Minibinder design review: MoaD/ThiS family protein

The target is a MoaD/ThiS family protein from Natrarchaeobius.

Target sequence: MTVEIRVFGPFRDVVGRKHVTWPVTRGMTVDDLLTELVERHPAVEHYLYDDDELVHRIAITKNKAHIGQLEGVDTVIEDGDTIRIAPPVSGGGSADYQPTEFGR

Starting binder sequence: NSPLNKKDLKEMKKFLKFLEKEFGFSKKQLDEIEKEIRKAGASSFYIALDFGKDATKIKDPNTMSNVLLMILKGDQ

Backbone model:
Amino acid sequence: MTVEIRVFGPFRDVVGRKHVTWPVTRGMTVDDLLTELVERHPAVEHYLYDDDELVHRIAITKNKAHIGQLEGVDTVIEDGDTIRIAPPVSGGGSADYQPTEFGR
Amino acid sequence: NSPLNKKDLKEMKKFLKFLEKEFGFSKKQLDEIEKEIRKAGASSFYIALDFGKDATKIKDPNTMSNVLLMILKGDQ
């Protein structure tokens, strides 16, 4: 079973790509997925959490819905889901993040 | 996070037309998104733009508007 994780902003630099196919197990939640993402890419934690709490206003969608319309981080992930994660740009941030060309 | 320059404002106007065409955003929704883009600055704008262009399967304009506003207001 797999899902597609699509990341935006500074997550792209940390993960090293825009999209990642991710193995999932039955009953796995968004919270579990975020934990695994941090385990594989430790620098992601800085953008997801502040004092062990999910940073306010991280936008996470499962397919067509924001997780706040579902069960939040307890939302169960299903085979073939597309999970999008967009962090806020840091309040102490620089203008270093700029979109690159869509050259594919 | 910098204010939008002239190039960024041109990209913003294209993005607003895209939102209207692809999601059916109302004038009120477009005006609110533009207001928040200008407040949020260039870095937040380009994150919102990339999300909006990728997530066209979110067909509901109210859902898309709410998510874009979360991205744009994230550090306010």
């Amino acid at each position: 079973m797999t899902v597609e994780i699509r990341v935006f902003g500074p997550f792209r630099d940390v993960v090293g790509r825009k999209h990642v196919t991710w193995p999932v197990t039955r009953g796995m939640t968004v919270d579990d997925l975020l934990t695994e993402l941090v385990e594989r890419h430790p620098a992601v934690e800085h953008y997801l959490y502040d004092d062990d709490e999910l940073v306010h206003r991280i936008a996470i969608t499962k397919n067509k819905a924001h997780i706040g319309q579902l069960e939040g981080v307890d939302t169960v992930i299903e085979d073939g889901d597309t999970i999008r994660i967009a962090p806020p740009v840091s309040g102490g941030g620089s203008a270093d993040y700029q979109p690159t060309e869509f050259g594919r | 996070n910098s204010p939008l320059n002239k190039k960024d404002l041109k990209e913003m106007k294209k993005f607003l037309k895209f939102l209207e065409k692809e999601f059916g955003f109302s004038k009120k929704q477009l005006d609110e998104i533009e207001k928040e883009i200008r407040k949020a600055g260039a870095s937040s704008f380009y994150i919102a733009l990339d999300f909006g262009k990728d997530a066209t399967k979110i067909k509901d304009p109210n859902t898309m508007s709410n998510v874009l506003l979360m991205i744009l207001k994230g550090d306010q």

All structures and binding effects described here are computed predictions, not measurements.

The first design carries S44W/Y46V/A55Q, and its predicted interface is far less stable than the starting one. Originally, Ser44 in the binder's helix 3 grazes target Val89, Tyr46 rests on target Pro99, and Ala55, in the following loop, lies against target Arg84. The mutant cannot be placed reliably on the target. Added bulk at 44 or 55, or the lost ring at 46, could each be responsible.

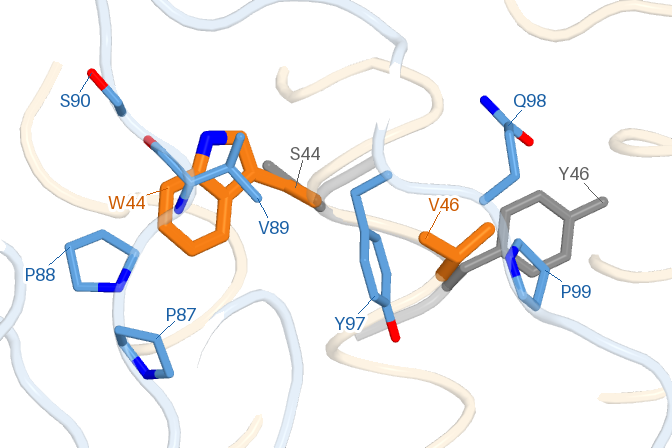
S44W/Y46V laid onto the earlier pose near target Val89 and Pro99, with old side chains gray, new ones orange and target residues blue. These views use one predicted model apiece and draw its polar contacts as dashes; the text goes by what most predictions agree on, which may be fewer bonds.

When S43A/S44A/D75N is modeled, the complex is essentially unaffected. In the binder's helix 3, Ala43 gives up the serine's hydrogen bond to the backbone of target Tyr97, while Ala44 still grazes target Val89. In helix 4, Asn75 trades the aspartate's contact with target Gly91 for faint ones with Arg57 and Ser90. The hydrogen bond seems dispensable, and the starting design is kept.

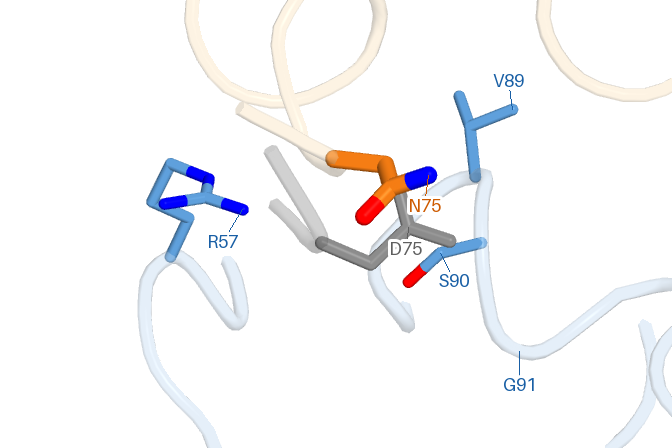
D75N with target Arg57, Val89, Ser90 and Gly91.

With I47N/D54E/T63N, the target is expected to find the binder a much looser partner, and no dependable binding mode emerges. In helix 3, binder Ile47 had touched target Gly9, Val89 and Tyr97, while Asp54 formed salt bridges with target Arg6 and Arg84. In helix 4, Thr63 hydrogen-bonded to target Gln69. Asparagine may suit the isoleucine's nonpolar surroundings poorly, and glutamate may overshoot the arginines, but the effects cannot be separated.

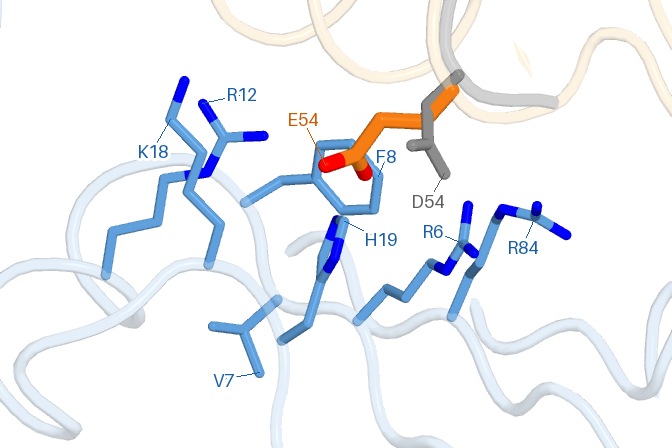
D54E laid onto the earlier pose near target Arg6, Phe8 and Arg84.

The modeled interface after K57E is more stable. Lys57, in the binder loop between helices 3 and 4, only brushed target Lys64, another positive residue. Glu57 instead forms a salt bridge with target Arg84, so the charge reversal appears to suit this basic patch. This becomes the best design so far, and later mutations build on it.

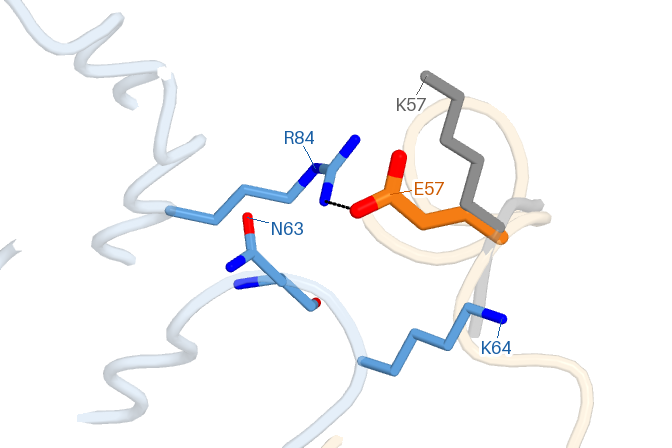
K57E with target Asn63, Lys64 and Arg84.

Modeling N1Y/D54Y/I58Y greatly destabilizes the complex, leaving no credible placement. Binder Asn1 had only fleeting contacts near the target's C-terminal end, and loop residue Ile58 leaned on target Lys64. Asp54 is the likeliest source of trouble, since tyrosine cannot replace its two salt bridges, although either of the other new rings could also interfere.

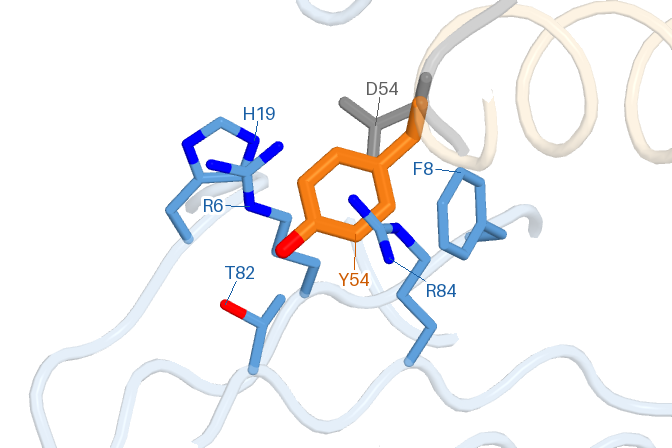
D54Y laid onto the earlier pose near target Arg6, Phe8 and Arg84.

If F51L is introduced, the binder is predicted to be a looser partner. Phe51, in the binder's helix 3, lies against both target Phe8 and Arg84, whereas leucine reaches only Phe8. The broad aromatic ring probably spans a surface that a smaller aliphatic group cannot cover. Phe51 stays.

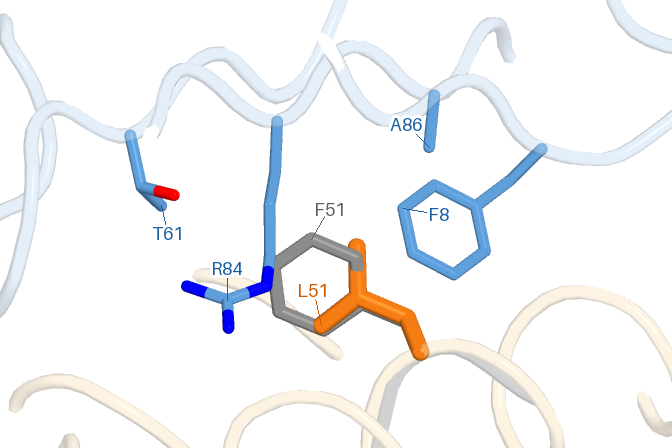
F51L with target Phe8, Thr61, Arg84 and Ala86.

After D54S/K73M/D75N, the predicted interface is less stable. Binder Ser54 only skims target Arg6, Phe8 and Arg84, losing both salt bridges and a backbone hydrogen bond to Arg84. In helix 4, Met73 drops the lysine's contact with target Arg57, Asn75 remains marginal, and the unchanged Val67 leaves target Thr61. The missing charge at 54 is a reasonable explanation, though it is not tested alone.

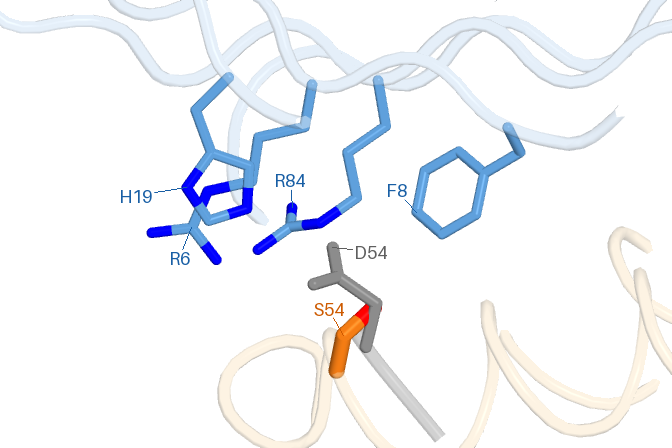
D54S with target Arg6, Phe8, His19 and Arg84.

When S44A/G74I/D75N is modeled, the complex is stabilized. Gly74, near the end of the binder's helix 4, offered only a backbone hydrogen bond to target Arg57. Ile74 replaces this with nonpolar contacts to target Val55, Ile58 and Pro88. Asn75 now settles against target Pro88 and Val89 and hydrogen-bonds to the Val89 backbone, while Ala44 remains peripheral. S44A and D75N appeared earlier in a neutral design, which suggests that filling this hydrophobic patch matters, but G74I is never isolated. All three join K57E in the best design so far.

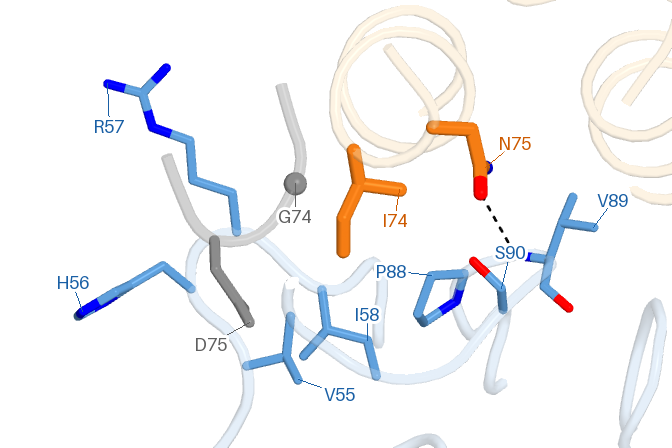
G74I/D75N with target Val55, Arg57, Ile58, Pro88 and Val89.

D50A/A55I/E57A is expected to make the binder a far looser partner, with no reliable position on the target. Two salt bridges are removed together, one from Asp50 in the binder's helix 3 to target Arg12 and one from Glu57 to target Arg84. Isoleucine at 55 may also crowd Arg84, where alanine fitted.

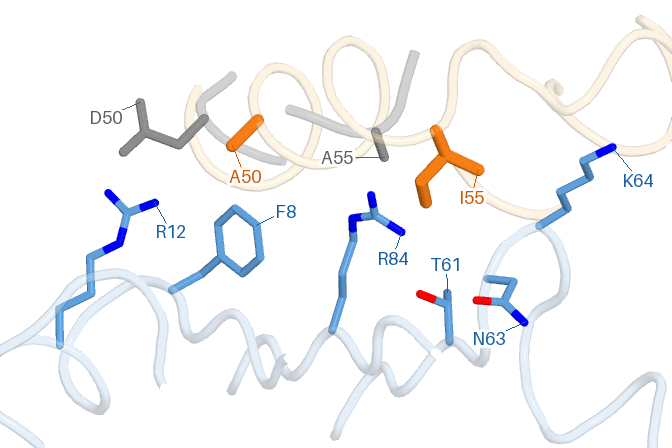
D50A/A55I with target Phe8, Arg12, Lys64 and Arg84.

The computed interface after F51I is far less stable, and the binder's placement becomes uncertain. In the best design so far, Phe51 touches target Thr61 as well as Phe8 and Arg84. Isoleucine is hydrophobic too, so this single mutation suggests that the site needs the ring's reach and flat shape.

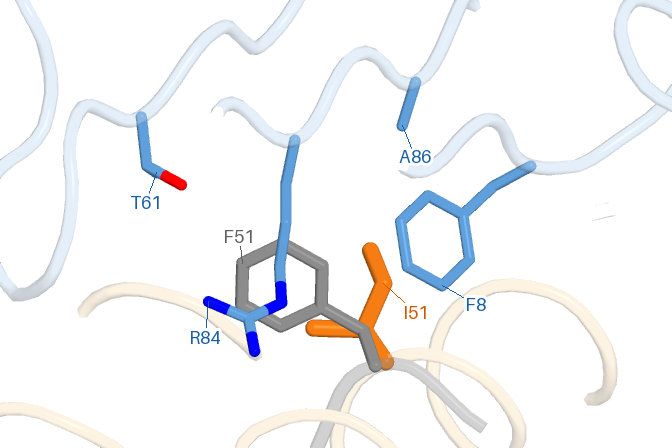
F51I with target Phe8, Thr61, Arg84 and Ala86.

Modeling S2D/F51E/A55L strongly destabilizes the complex and yields no trustworthy arrangement. Binder Ser2, near the N-terminus, had no lasting target contact. Glu51 might seem a match for target Arg84, but it removes the ring beside target Phe8, and Leu55 adds bulk next to that arginine. Either could explain the loss.

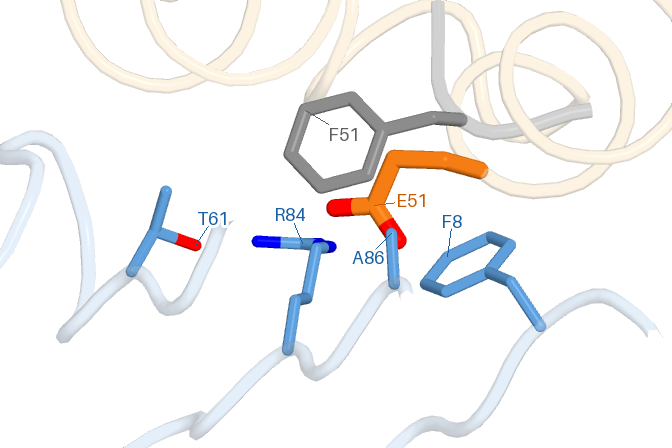
F51E laid onto the earlier pose near target Phe8, Thr61 and Arg84.

With E57D, the target is predicted to find the binder a looser partner. Binder Asp57 keeps the salt bridge to target Arg84, yet Ile74 loses contact with target Val55. The shorter side chain may hold the bridge only by shifting the binder, though the contacts do not establish this. Glu57 stays.

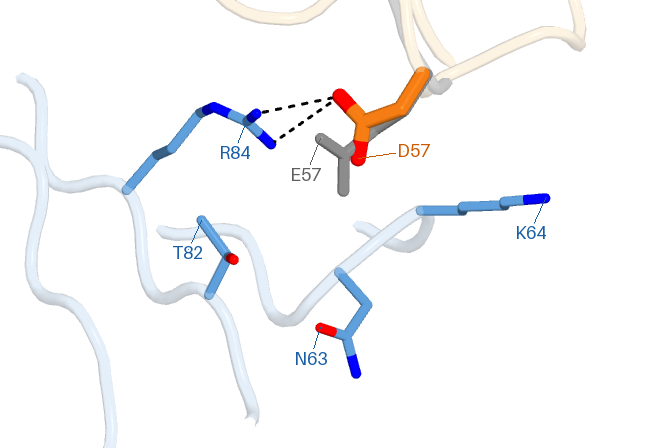
E57D with target Asn63, Lys64 and Arg84.

After N1K/M70N/N75V, the modeled interface is much less stable. Binder residue 1 stays clear of the target. In helix 4, Met70 lay against target Arg57 and His66, whereas Asn70 makes only a hydrogen bond to His66. Val75 loses the asparagine's contacts with target Pro88 and Val89, and Ile74 leaves target Val55 and Ile58. One new hydrogen bond apparently cannot offset this loosening of the helix.

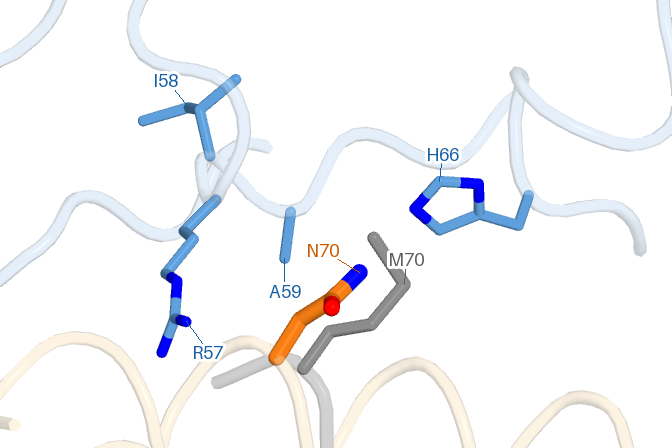
M70N with target Arg57, Ile58, Ala59 and His66.

When A44L/A55Q/V67M is modeled, the complex is severely destabilized and has no well-defined geometry. Each mutation enlarges a small binder residue: Ala44 near target Val89, Ala55 against target Arg84, and Val67, in helix 4, against target Thr61. Crowding is plausible. Every design that enlarges Ala55 fares very poorly, but always with other mutations present.

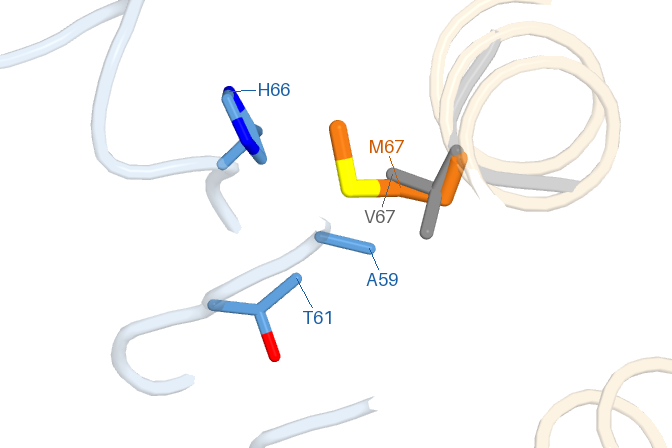
V67M laid onto the earlier pose near target Ala59, Thr61 and His66.

S2T/M70R/I71L is expected to leave the binder a much looser partner. Binder Thr2 gains a hydrogen bond to target Asp96. Arg70 keeps contact with target His66 but exchanges Arg57 for Ala59, while Leu71 retains target Ala59 and loses the isoleucine's contact with Ala86. Ile74 moves from target Val55 and Ile58 to Arg57. A positive charge near that arginine and a changed shape at 71 may both unsettle helix 4.

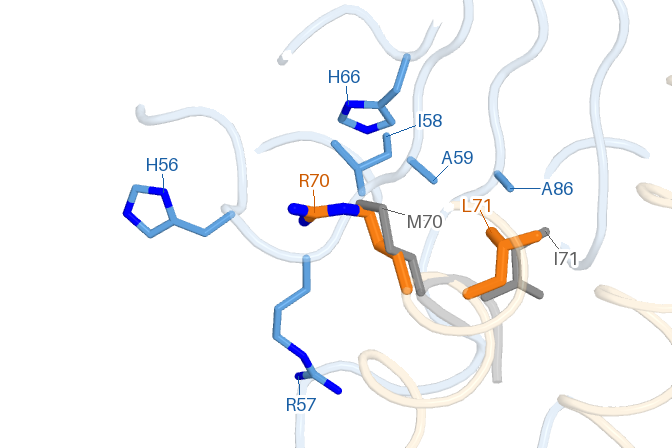
M70R/I71L with target Arg57, Ala59, His66 and Ala86.

The predicted interface after N1T/E57D/I58S is far less stable. Binder Thr1 makes no lasting contact and Ser58 still touches target Lys64, but Asp57 now only grazes Lys64 and Arg84, with no salt bridge. The binder shifts, separating Met70 from target Arg57, Ile71 from Ala59 and Ile74 from Val55, while Ile74 picks up Arg57. The loss exceeds that of E57D alone, hinting that binder Ile58 helps position the loop.

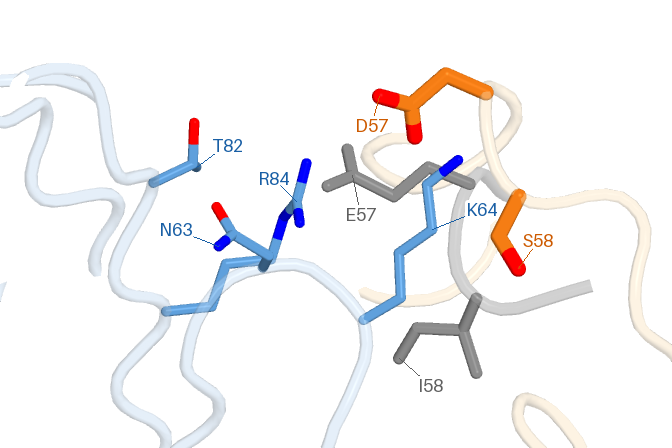
E57D/I58S with target Asn63, Lys64 and Arg84.

Modeling F51N greatly destabilizes the complex, and the binder finds no convincing seat. Asparagine is small and polar, and probably cannot cover the surface that binder Phe51 shares with target Phe8, Thr61 and Arg84.

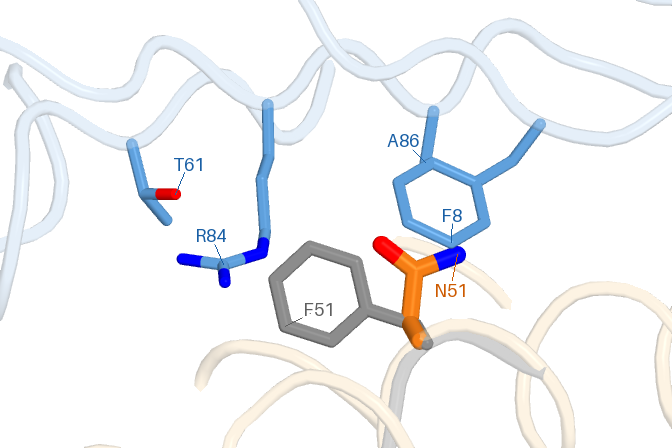
F51N laid onto the earlier pose near target Phe8, Thr61 and Arg84.

If F51L is made again, now with Ala44, Ile74 and Asn75 present, the binder is predicted to be a far looser partner. Leu51 keeps only target Phe8, losing Thr61 and Arg84. Binder Met70 also parts from target Arg57, and Ile74 from Val55, so the ring may help hold helix 4 in place.

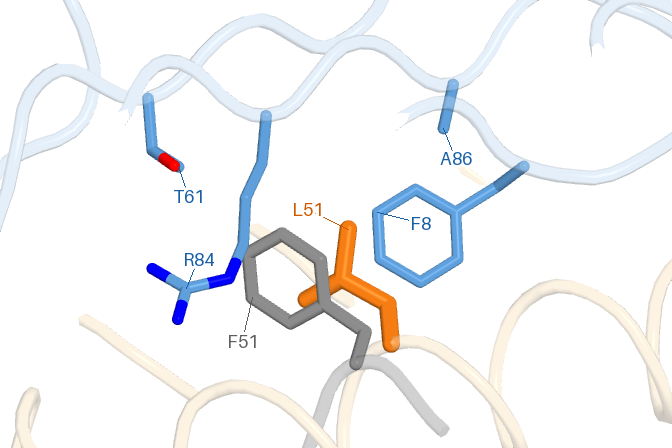
F51L with target Phe8, Thr61, Arg84 and Ala86.

After P3V, the computed interface is less stable. Neither proline nor valine at this position in the binder's N-terminal loop touches the target consistently, so local contacts do not explain the result. Farther away, binder Met70 loses target Arg57, Ile71 loses Ala59, and Ile74 trades Val55 for Arg57. Pro3 stays.

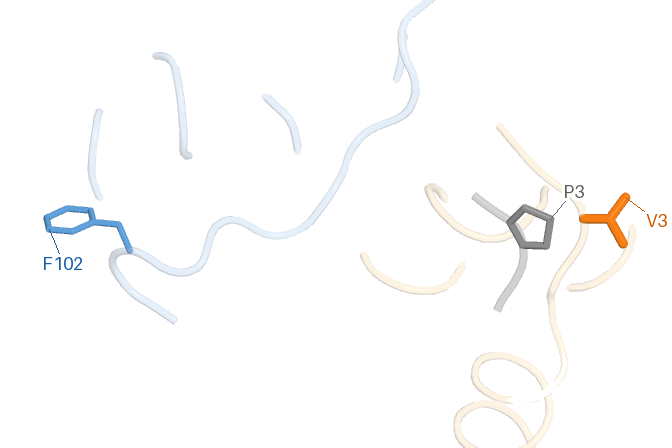
P3V with target Phe102.

The best design overall carries S44A/K57E/G74I/D75N. It is predicted to bind far better than the starting design, and its interface is modeled with confidence.

Final binder sequence: NSPLNKKDLKEMKKFLKFLEKEFGFSKKQLDEIEKEIRKAGASAFYIALDFGKDATEIKDPNTMSNVLLMILKINQ

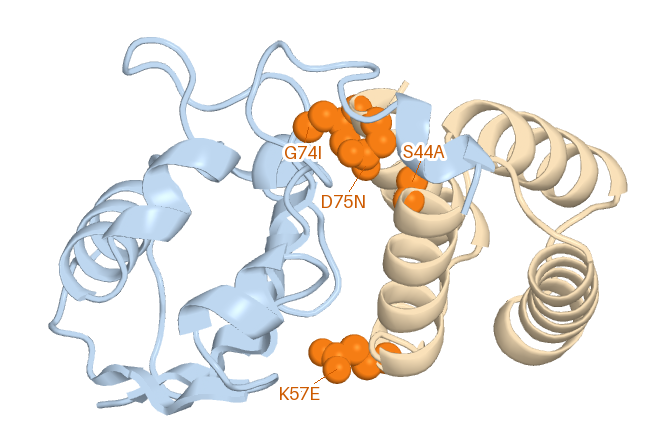
The final complex, with the target pale blue, the binder pale orange and side chains that differ from the start as orange spheres.

The predictions favor a binder that sets an aromatic ring among acidic side chains. Binder Phe51 covers target Phe8, Thr61 and Arg84, and leucine, isoleucine and asparagine each fall short as single replacements. Around it, binder Asp50 pairs with target Arg12, Asp54 with Arg6 and Arg84, and Glu57 with Arg84. At 57, glutamate is preferred to both lysine and the shorter aspartate. Support for the two aspartates comes only from combined mutations, as does the case for keeping Ile47 against target Gly9, Ile58 against target Lys64 and a small residue at 55.

Along helix 4, the models favor mostly nonpolar side chains: Val67 against target Thr61, Met70 against Arg57 and His66, Ile71 against Ala59 and Ala86, and Ile74 on the patch formed by Val55, Ile58 and Pro88. Binder Asn75 adds a hydrogen bond to the backbone of target Val89. The changes to avoid, on these predictions, are removing the ring at 51, neutralizing the acids, adding bulk at 55, and putting polar or positive residues at 70, with the last three inferred from designs that carry several mutations.